# Side-chain changes in a nanobody modelled against an MGMT family protein

Target, an MGMT family protein from Solirubrobacterales: MAGSANDARIRAQVLDIVRRLQVGRLTTHQAIGDELDVPARYVAYILSREDDPAVPVHRVVREDGSVGGGRRAAALRGALQVEGVPLDDRGRVTDLATRFERPVLDAESRADPATPPERSPLPER

Starting nanobody, numbered sequentially along the chain: EVQLVESGGGLVQPGGSLRLSCAASGRTISTFEFGWFRQAPGKGRELVASIGVIGSDTYYPDSVEGRFTISRDNAKRMVYLQMNSLRAEDTAVYYCAAVDIASPSNPELYWGQGTQVTVSS

This is the structural model for those sequences.
């Protein structure tokens, strides 16, 4: 229960942060990971699997301004372009520092702290 | 496939208003993000308004903020740009652009043909 409940809670917190990003504002996988005390690669994994188009996953980039990799990279860059975010010839955001928004959980999410419960119980012992 | 057709441009005096329309055909637009861009003679194309999948998710550069308003009507497949308090420096060809953020096969940023806005006394 703890591992599955923890995964669901972390995912909900990541999505809460990302849904609050407005057009032209950006954050990073690392910044979200730091806020939630999880690895940036886990944040990237969560966002790579999100299918709801109302969640603006393209507004979360790597620290160097590159979009998340994979099959959607070109569409994520297109969404940034429609939002007026400048990209260099390698497809990296060039003004990340001026667009950066520190991840913040809302008051309801902070009342349920991001610290995950301990690991799932080991089934055989 | 989506086609975008802009309309509503014209000649207007400084201080006047215009409402541009972008009609999207071919598909529903609920997963699309849209932007209005403009290009004045001898200048590059610049963004003047963006709207996310959620219609309250909007952005304006400082040069037009408070004067321009982007909105969308997914049922009618329309995106609008309300332009108030127009100035001579707003004279440009205005383009609607769109991307489907849910279906990123081929990086297709769709563009309309543009509509001319001329602000002249």

None of these binders has been made or assayed; all structures and binding effects are computed.

## Trial 1: V53P, T58K, I101L and P104G

In the binder's CDR2, V53 grazes target P53 and A54, and T58 grazes target V23. In CDR3, I101 packs against target P53, while P104 lies at the edge of target R71 and R72. Carrying these four changes, the binder is predicted to form a stronger interaction than the starting design. It becomes the parent, the best design so far and the base for further changes.

L101 keeps the packing on target P53, the new proline and glycine make only glancing contacts, and K58 makes no lasting one. Binder E33 gains packing on target V82, and binder L47 on target E83, but E33 loses its salt bridge to target R59 and binder D57 its hydrogen bond to the target V23 backbone. Proline and glycine substitutions may reshape the loops, though no single change can be credited.

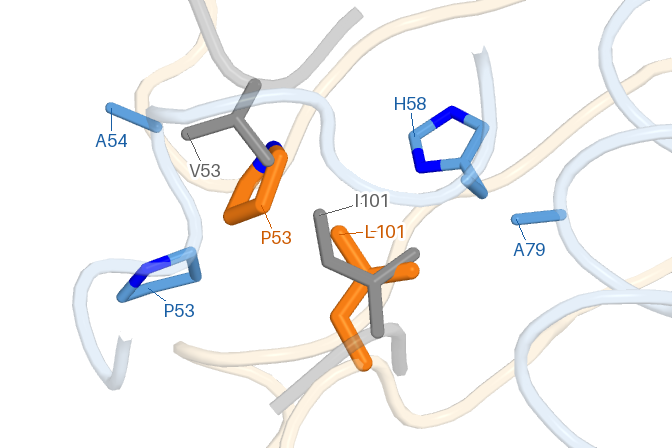
I101L and V53P near target P53, A54, H58 and A79, with old side chains in gray, new ones in orange and target residues in blue. The close-ups each come from a single predicted structure, whose polar contacts are dashed; the text goes by what most predictions agree on, which may be fewer bonds.

## Trial 2: P53E and Y59I

Both positions lie in CDR2, where binder P53 brushes target P53 and Y59 rests on target V23. Set against the parent, the double variant is predicted to bind far worse and is discarded.

No reliable bound arrangement emerges. Glutamate may be poorly suited to a spot beside a nonpolar proline, or isoleucine may be too short to replace the tyrosine ring.

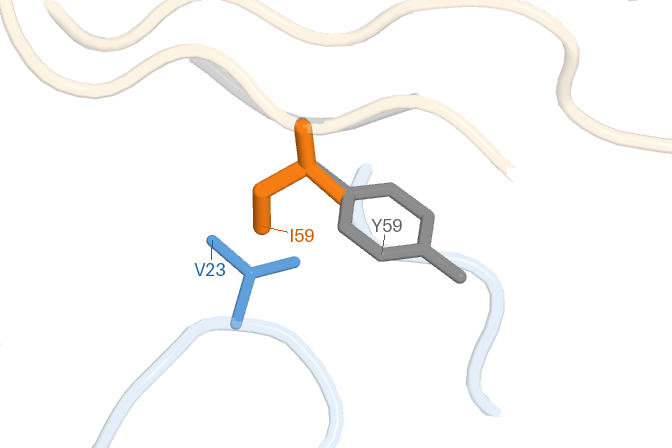
Y59I near target V23, with the variant superposed on the parent's pose.

## Trial 3: V99I, S105T, N106R and E108D

In the binder's CDR3, V99 packs on A75, G78 and A79 of a target helix, while S105 and N106 skim target R71 and A74, respectively. E108 lies against target A74 and R77, forming a salt bridge with R77 and a hydrogen bond with target Q81. For this set of changes, predicted binding is much lower, and the parent stays.

I99 retains the helix contacts and adds target V82, and T105 still skims R71. Neither R106 nor D108 holds a steady contact. Aspartate keeps the charge of glutamate but is one methylene shorter, so lost reach is a plausible cause, although the other changes may contribute.

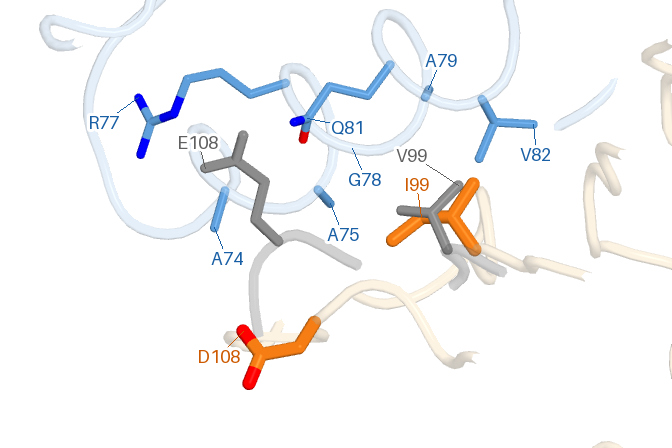
V99I and E108D beside target A74, A75, R77, G78, A79, Q81 and V82.

## Trial 4: I54G

Binder I54, in CDR2, only just reaches A54 in a target loop. The I54G variant's computed affinity is seemingly about the same as the parent's, and the change is not kept.

G54 has no persistent contact, while binder S50 gains packing on target V82. The isoleucine side chain appears to contribute little in this parent.

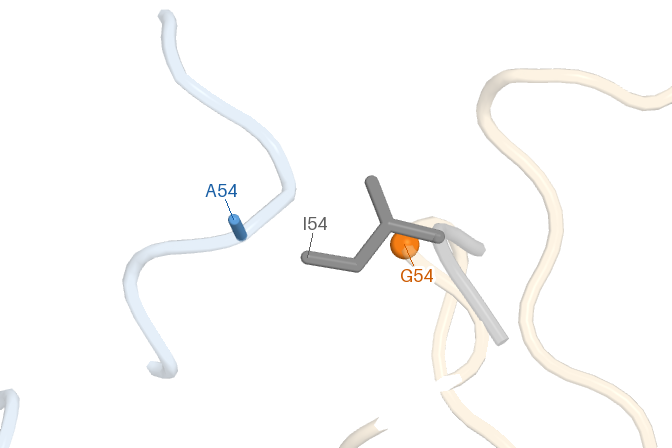
I54G near target A54.

## Trial 5: F34V and V99L

Binder F34, in CDR1, has a marginal contact with target V82, and V99 sits on target A75, G78 and A79. Within the binder, these changes sharply decrease the predicted affinity, so both are dropped.

The complex cannot be modelled with confidence. Position 34 here corresponds to a residue that usually faces a nanobody's core, so shrinking it could disturb the loops. Leucine at 99 may also be too long for the close approach to the helix.

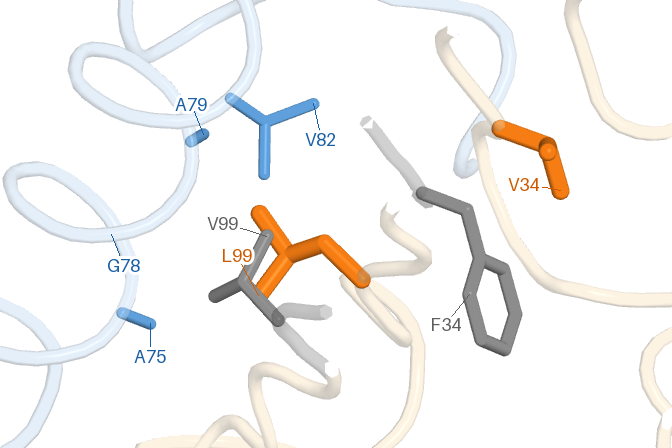
V99L and F34V with target A75, G78, A79 and V82.

## Trial 6: G104T and L109F

In CDR3, binder G104 lightly touches target R71 and R72, and L109 packs on target G78 and Q81. After these changes, the predicted affinity is far lower, and the parent is retained.

T104 now packs on R71, and F109 touches the same residues as the leucine. Binder F37 gains target G84, while binder E33 loses target V82. These contacts do not explain so large a drop.

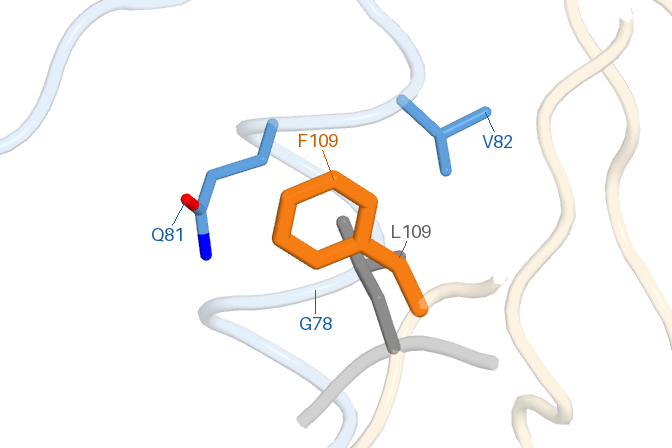
L109F beside target G78, Q81 and V82.

## Trial 7: L109G

This trial changes only binder L109, which covers G78 and Q81 on the target helix. Carrying L109G, the binder is expected to form a much weaker interaction than the parent, so leucine stays.

The model finds no dependable placement. Target G78 has no side chain, leaving a shallow surface that leucine can fill. Glycine probably leaves that surface uncovered and may also loosen the base of CDR3.

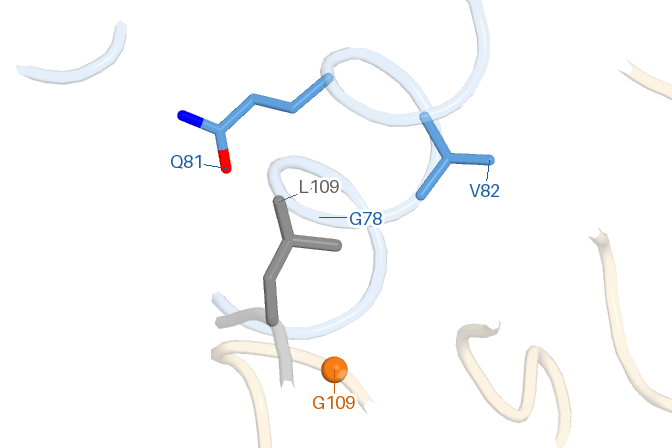
L109G beside target G78, Q81 and V82.

## Trial 8: D57E and N106S

Binder D57, in CDR2, forms a salt bridge with target R59, and N106, in CDR3, brushes target A74. Compared with the parent, the variant is predicted to bind better, and it becomes the new parent.

E57 preserves the salt bridge, packs on target V23 and hydrogen bonds to its backbone. S106 grazes target A74 and A75, and binder L101 gains a backbone hydrogen bond to target R72. The longer glutamate plausibly helps by spanning R59 and the V23 loop, but its effect is not separated from that of N106S.

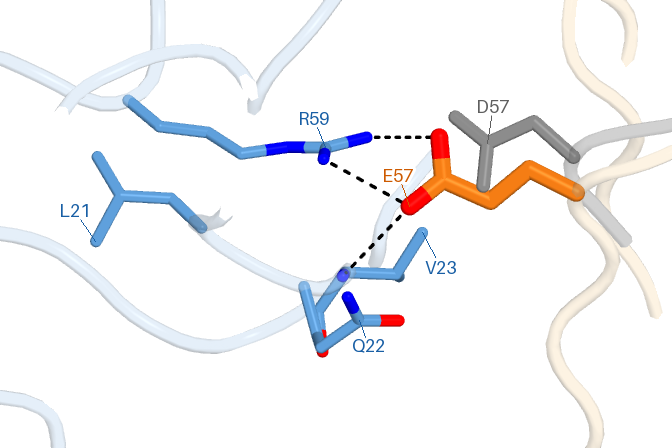
D57E with target L21, Q22, V23 and R59.

## Trial 9: G35A, I54F, V99L and L109S

Binder G35, in CDR1, borders target V82, and I54 packs on target A54 in this parent. V99 and L109 together cover target A75, G78, A79 and Q81. For these four changes, modelled binding is far lower, and none is adopted.

No trustworthy pose results. L109S removes much of a nonpolar side chain, echoing L109G, and is a likely contributor. The other three changes add bulk and could cause crowding.

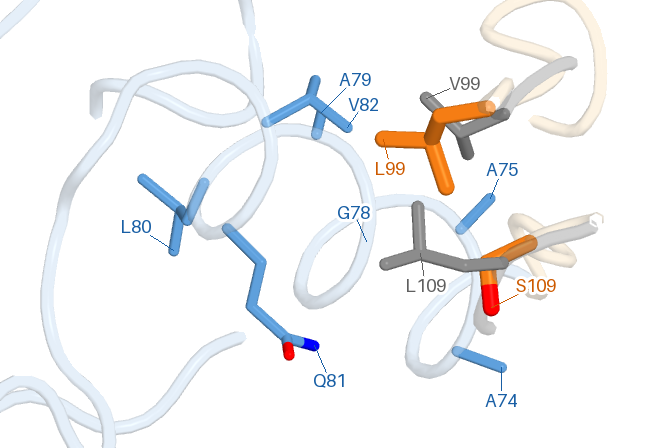
V99L and L109S, superposed on the parent's pose, with target A74, A75, G78, A79, L80, Q81 and V82.

## Trial 10: E57I and V99I

Binder E57 links target R59 to the V23 loop, while V99 rests on target A75, G78 and A79. The variant's predicted affinity appears far lower than the parent's, and it is set aside.

Its position on the target is uncertain. Isoleucine at 57 can form neither a salt bridge nor a side-chain hydrogen bond. V99I also appears in trial 3, with a similarly large predicted loss, so either change could be responsible.

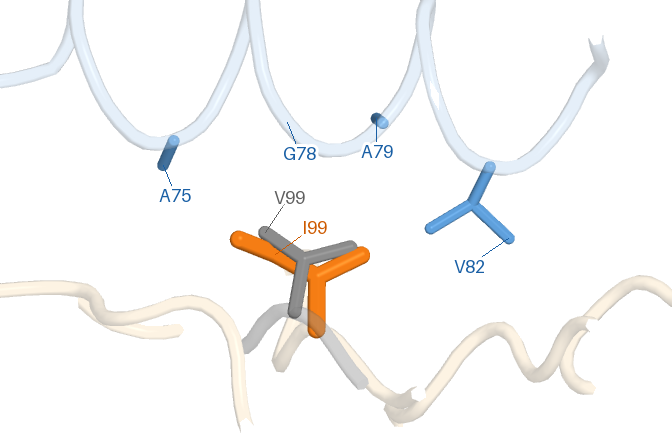
V99I against target A75, G78, A79 and V82.

## Trial 11: I54V, V99R, D100Y and G104E

Binder I54 packs on target A54, and V99 on target A75, G78 and A79. D100 has a faint contact with target A75, as G104 does with target R71 and R72. Together, these changes greatly decrease the binder's computed affinity, leaving the parent in place.

The variant yields no convincing complex. A long, charged arginine seems a poor match for a flat alanine and glycine patch, though the remaining changes prevent a firm assignment.

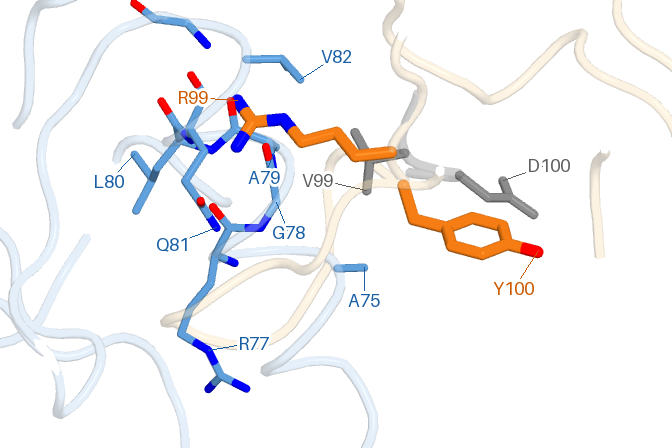
V99R and D100Y, superposed on the parent's pose, with target A75, R77, G78, A79, L80, Q81, V82 and E83.

## Trial 12: P53D and L101F

Binder P53 and L101 both pack on target P53, and the L101 backbone hydrogen bonds to target R72. After the two changes, the expected affinity is much lower, and neither is kept.

The binding mode is unresolved. As in trial 2, an acid replaces the CDR2 proline, possibly sacrificing rigidity and nonpolar contact. The ring at 101 may also fit poorly.

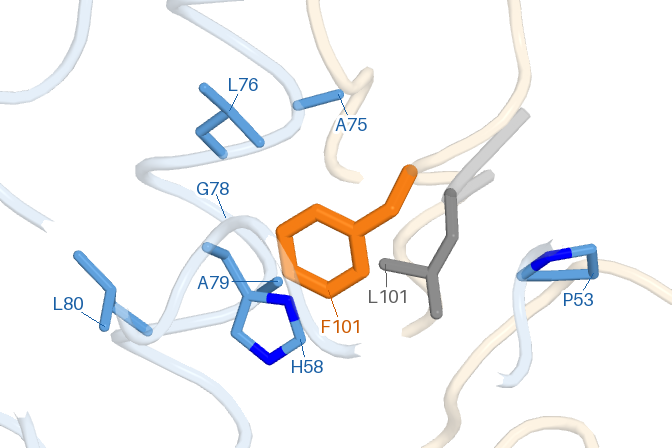
L101F, superposed on the parent's pose, with target P53, H58, A75, L76, G78, A79 and L80.

## Trial 13: D100V

Binder D100, in CDR3, makes only a slight contact with target A75. Carrying D100V, the binder is predicted to interact far more weakly than the parent, so aspartate remains.

No well-defined pose is obtained, which the small original contact cannot explain. Aspartate may help hold CDR3 in shape, an inference also compatible with the D100Y variant in trial 11.

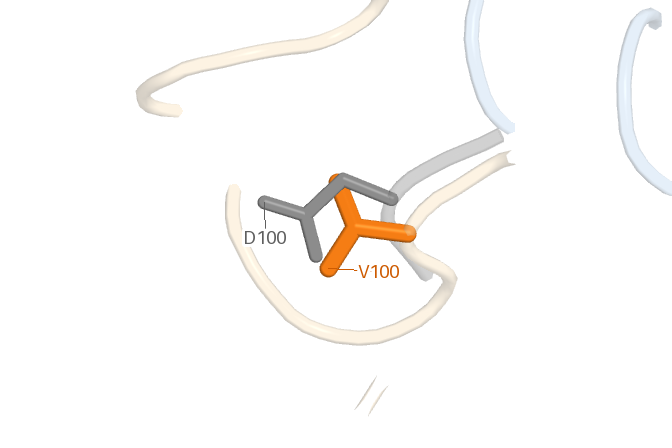
D100V, with no target residue close enough to be drawn.

## Trial 14: L101Y and S103L

Binder L101 contacts target P53 and, through its backbone, target R72, while S103 skims target A75. Relative to the parent, this pair is predicted to bind far worse and is not carried forward.

Y101 packs on target P53, H58 and A79 and hydrogen bonds to H58, but the backbone bond to R72 is gone. L103 packs on target D51 and R72. The added contacts do not account for the result; the larger side chains may displace CDR3, and leucine is a poor partner for two charged residues.

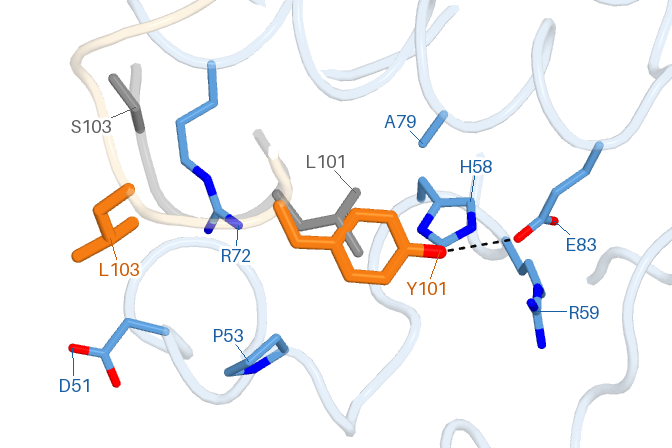
L101Y and S103L with target D51, P53, H58, R59, R72, A79 and E83.

## Trial 15: T31I

Binder T31, in CDR1, packs against target P53. For T31I, predicted binding is roughly steady, and the parent keeps its threonine.

I31 makes no sustained contact. Binder F32 gains target P53 and H58, and binder Y59 gains target E83. Meanwhile, binder L47 loses target E83, V99 loses target A75, and L101 loses its backbone bond to target R72. These gains and losses may cancel.

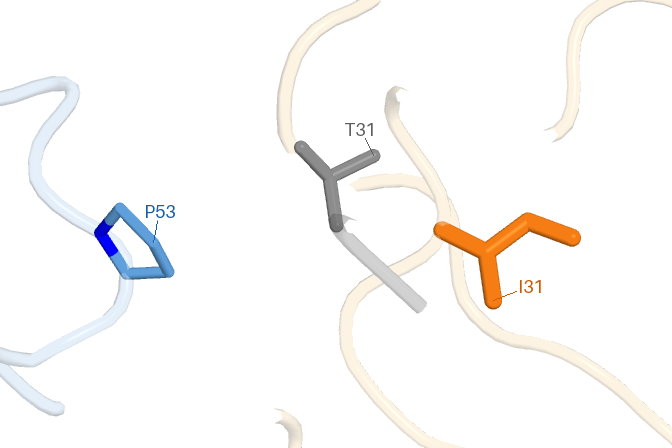
T31I near target P53.

## Trial 16: E33Y

Binder E33, in CDR1, packs on target V82 and E83, placing its negative charge near that of E83. The E33Y variant's modelled affinity appears higher than the parent's, and the change is kept.

Y33 packs on target H58, which binder L101 now also reaches. Binder Y59 gains packing on target E83, although binder E57 now lies near that like charge. Tyrosine probably helps by removing the repulsion at position 33 and offering H58 an aromatic surface.

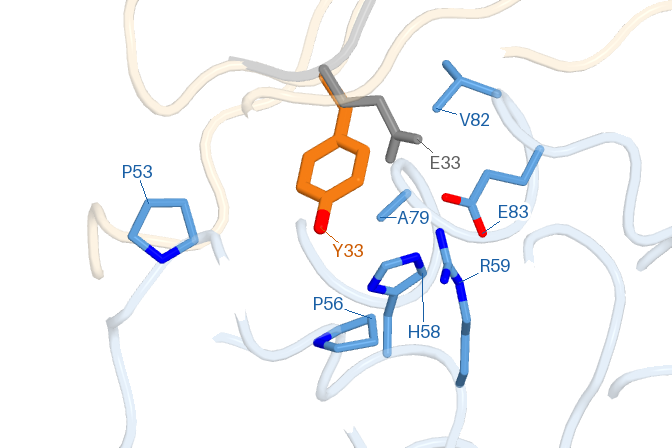
E33Y with target P53, P56, H58, R59, A79, V82 and E83.

## The resulting design and the target's preferences

The best design overall comes from trial 16 and carries E33Y, V53P, D57E, T58K, I101L, P104G and N106S. It is predicted to bind far better than the starting nanobody, with a confidently modelled interface.

Final sequence: EVQLVESGGGLVQPGGSLRLSCAASGRTISTFYFGWFRQAPGKGRELVASIGPIGSEKYYPDSVEGRFTISRDNAKRMVYLQMNSLRAEDTAVYYCAAVDLASGSSPELYWGQGTQVTVSS

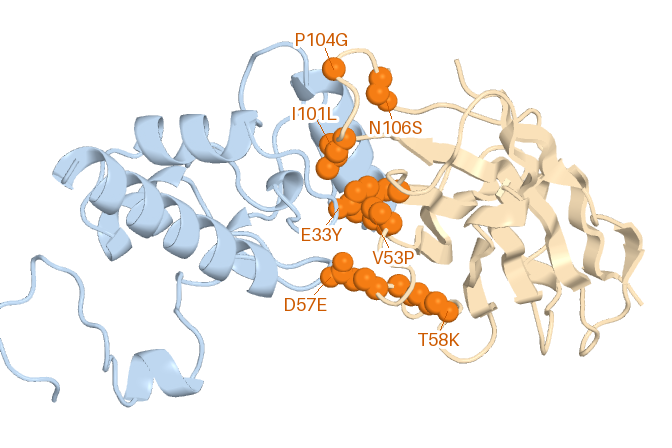
The whole final complex, with the target in pale blue, the binder in pale orange and side chains that differ from the start as orange spheres.

The predictions favor compact nonpolar side chains along the target helix: binder V99 on A75 and A79, L109 over G78, and L101 among H58, A75, L76 and A79. Binder F37, L47 and S50 surround target V82, with S50 hydrogen bonding to its backbone. Binder Y33 covers target H58, while binder P53 and Y59 rest on target P53 and V23, respectively. Glutamates at binder 57 and 108 supply the charge and reach to pair with target R59 and R77. Binder positions 31 and 54 tolerate the single changes tried.

The predictions disfavor an acid at binder 33 beside target E83, stripping away the L109 side chain, and replacing D100 with valine despite its minimal contact. Larger residues at 99, aromatics at 101, acids at 53 and a shorter acid at 108 also warrant caution, although each was examined only alongside other changes.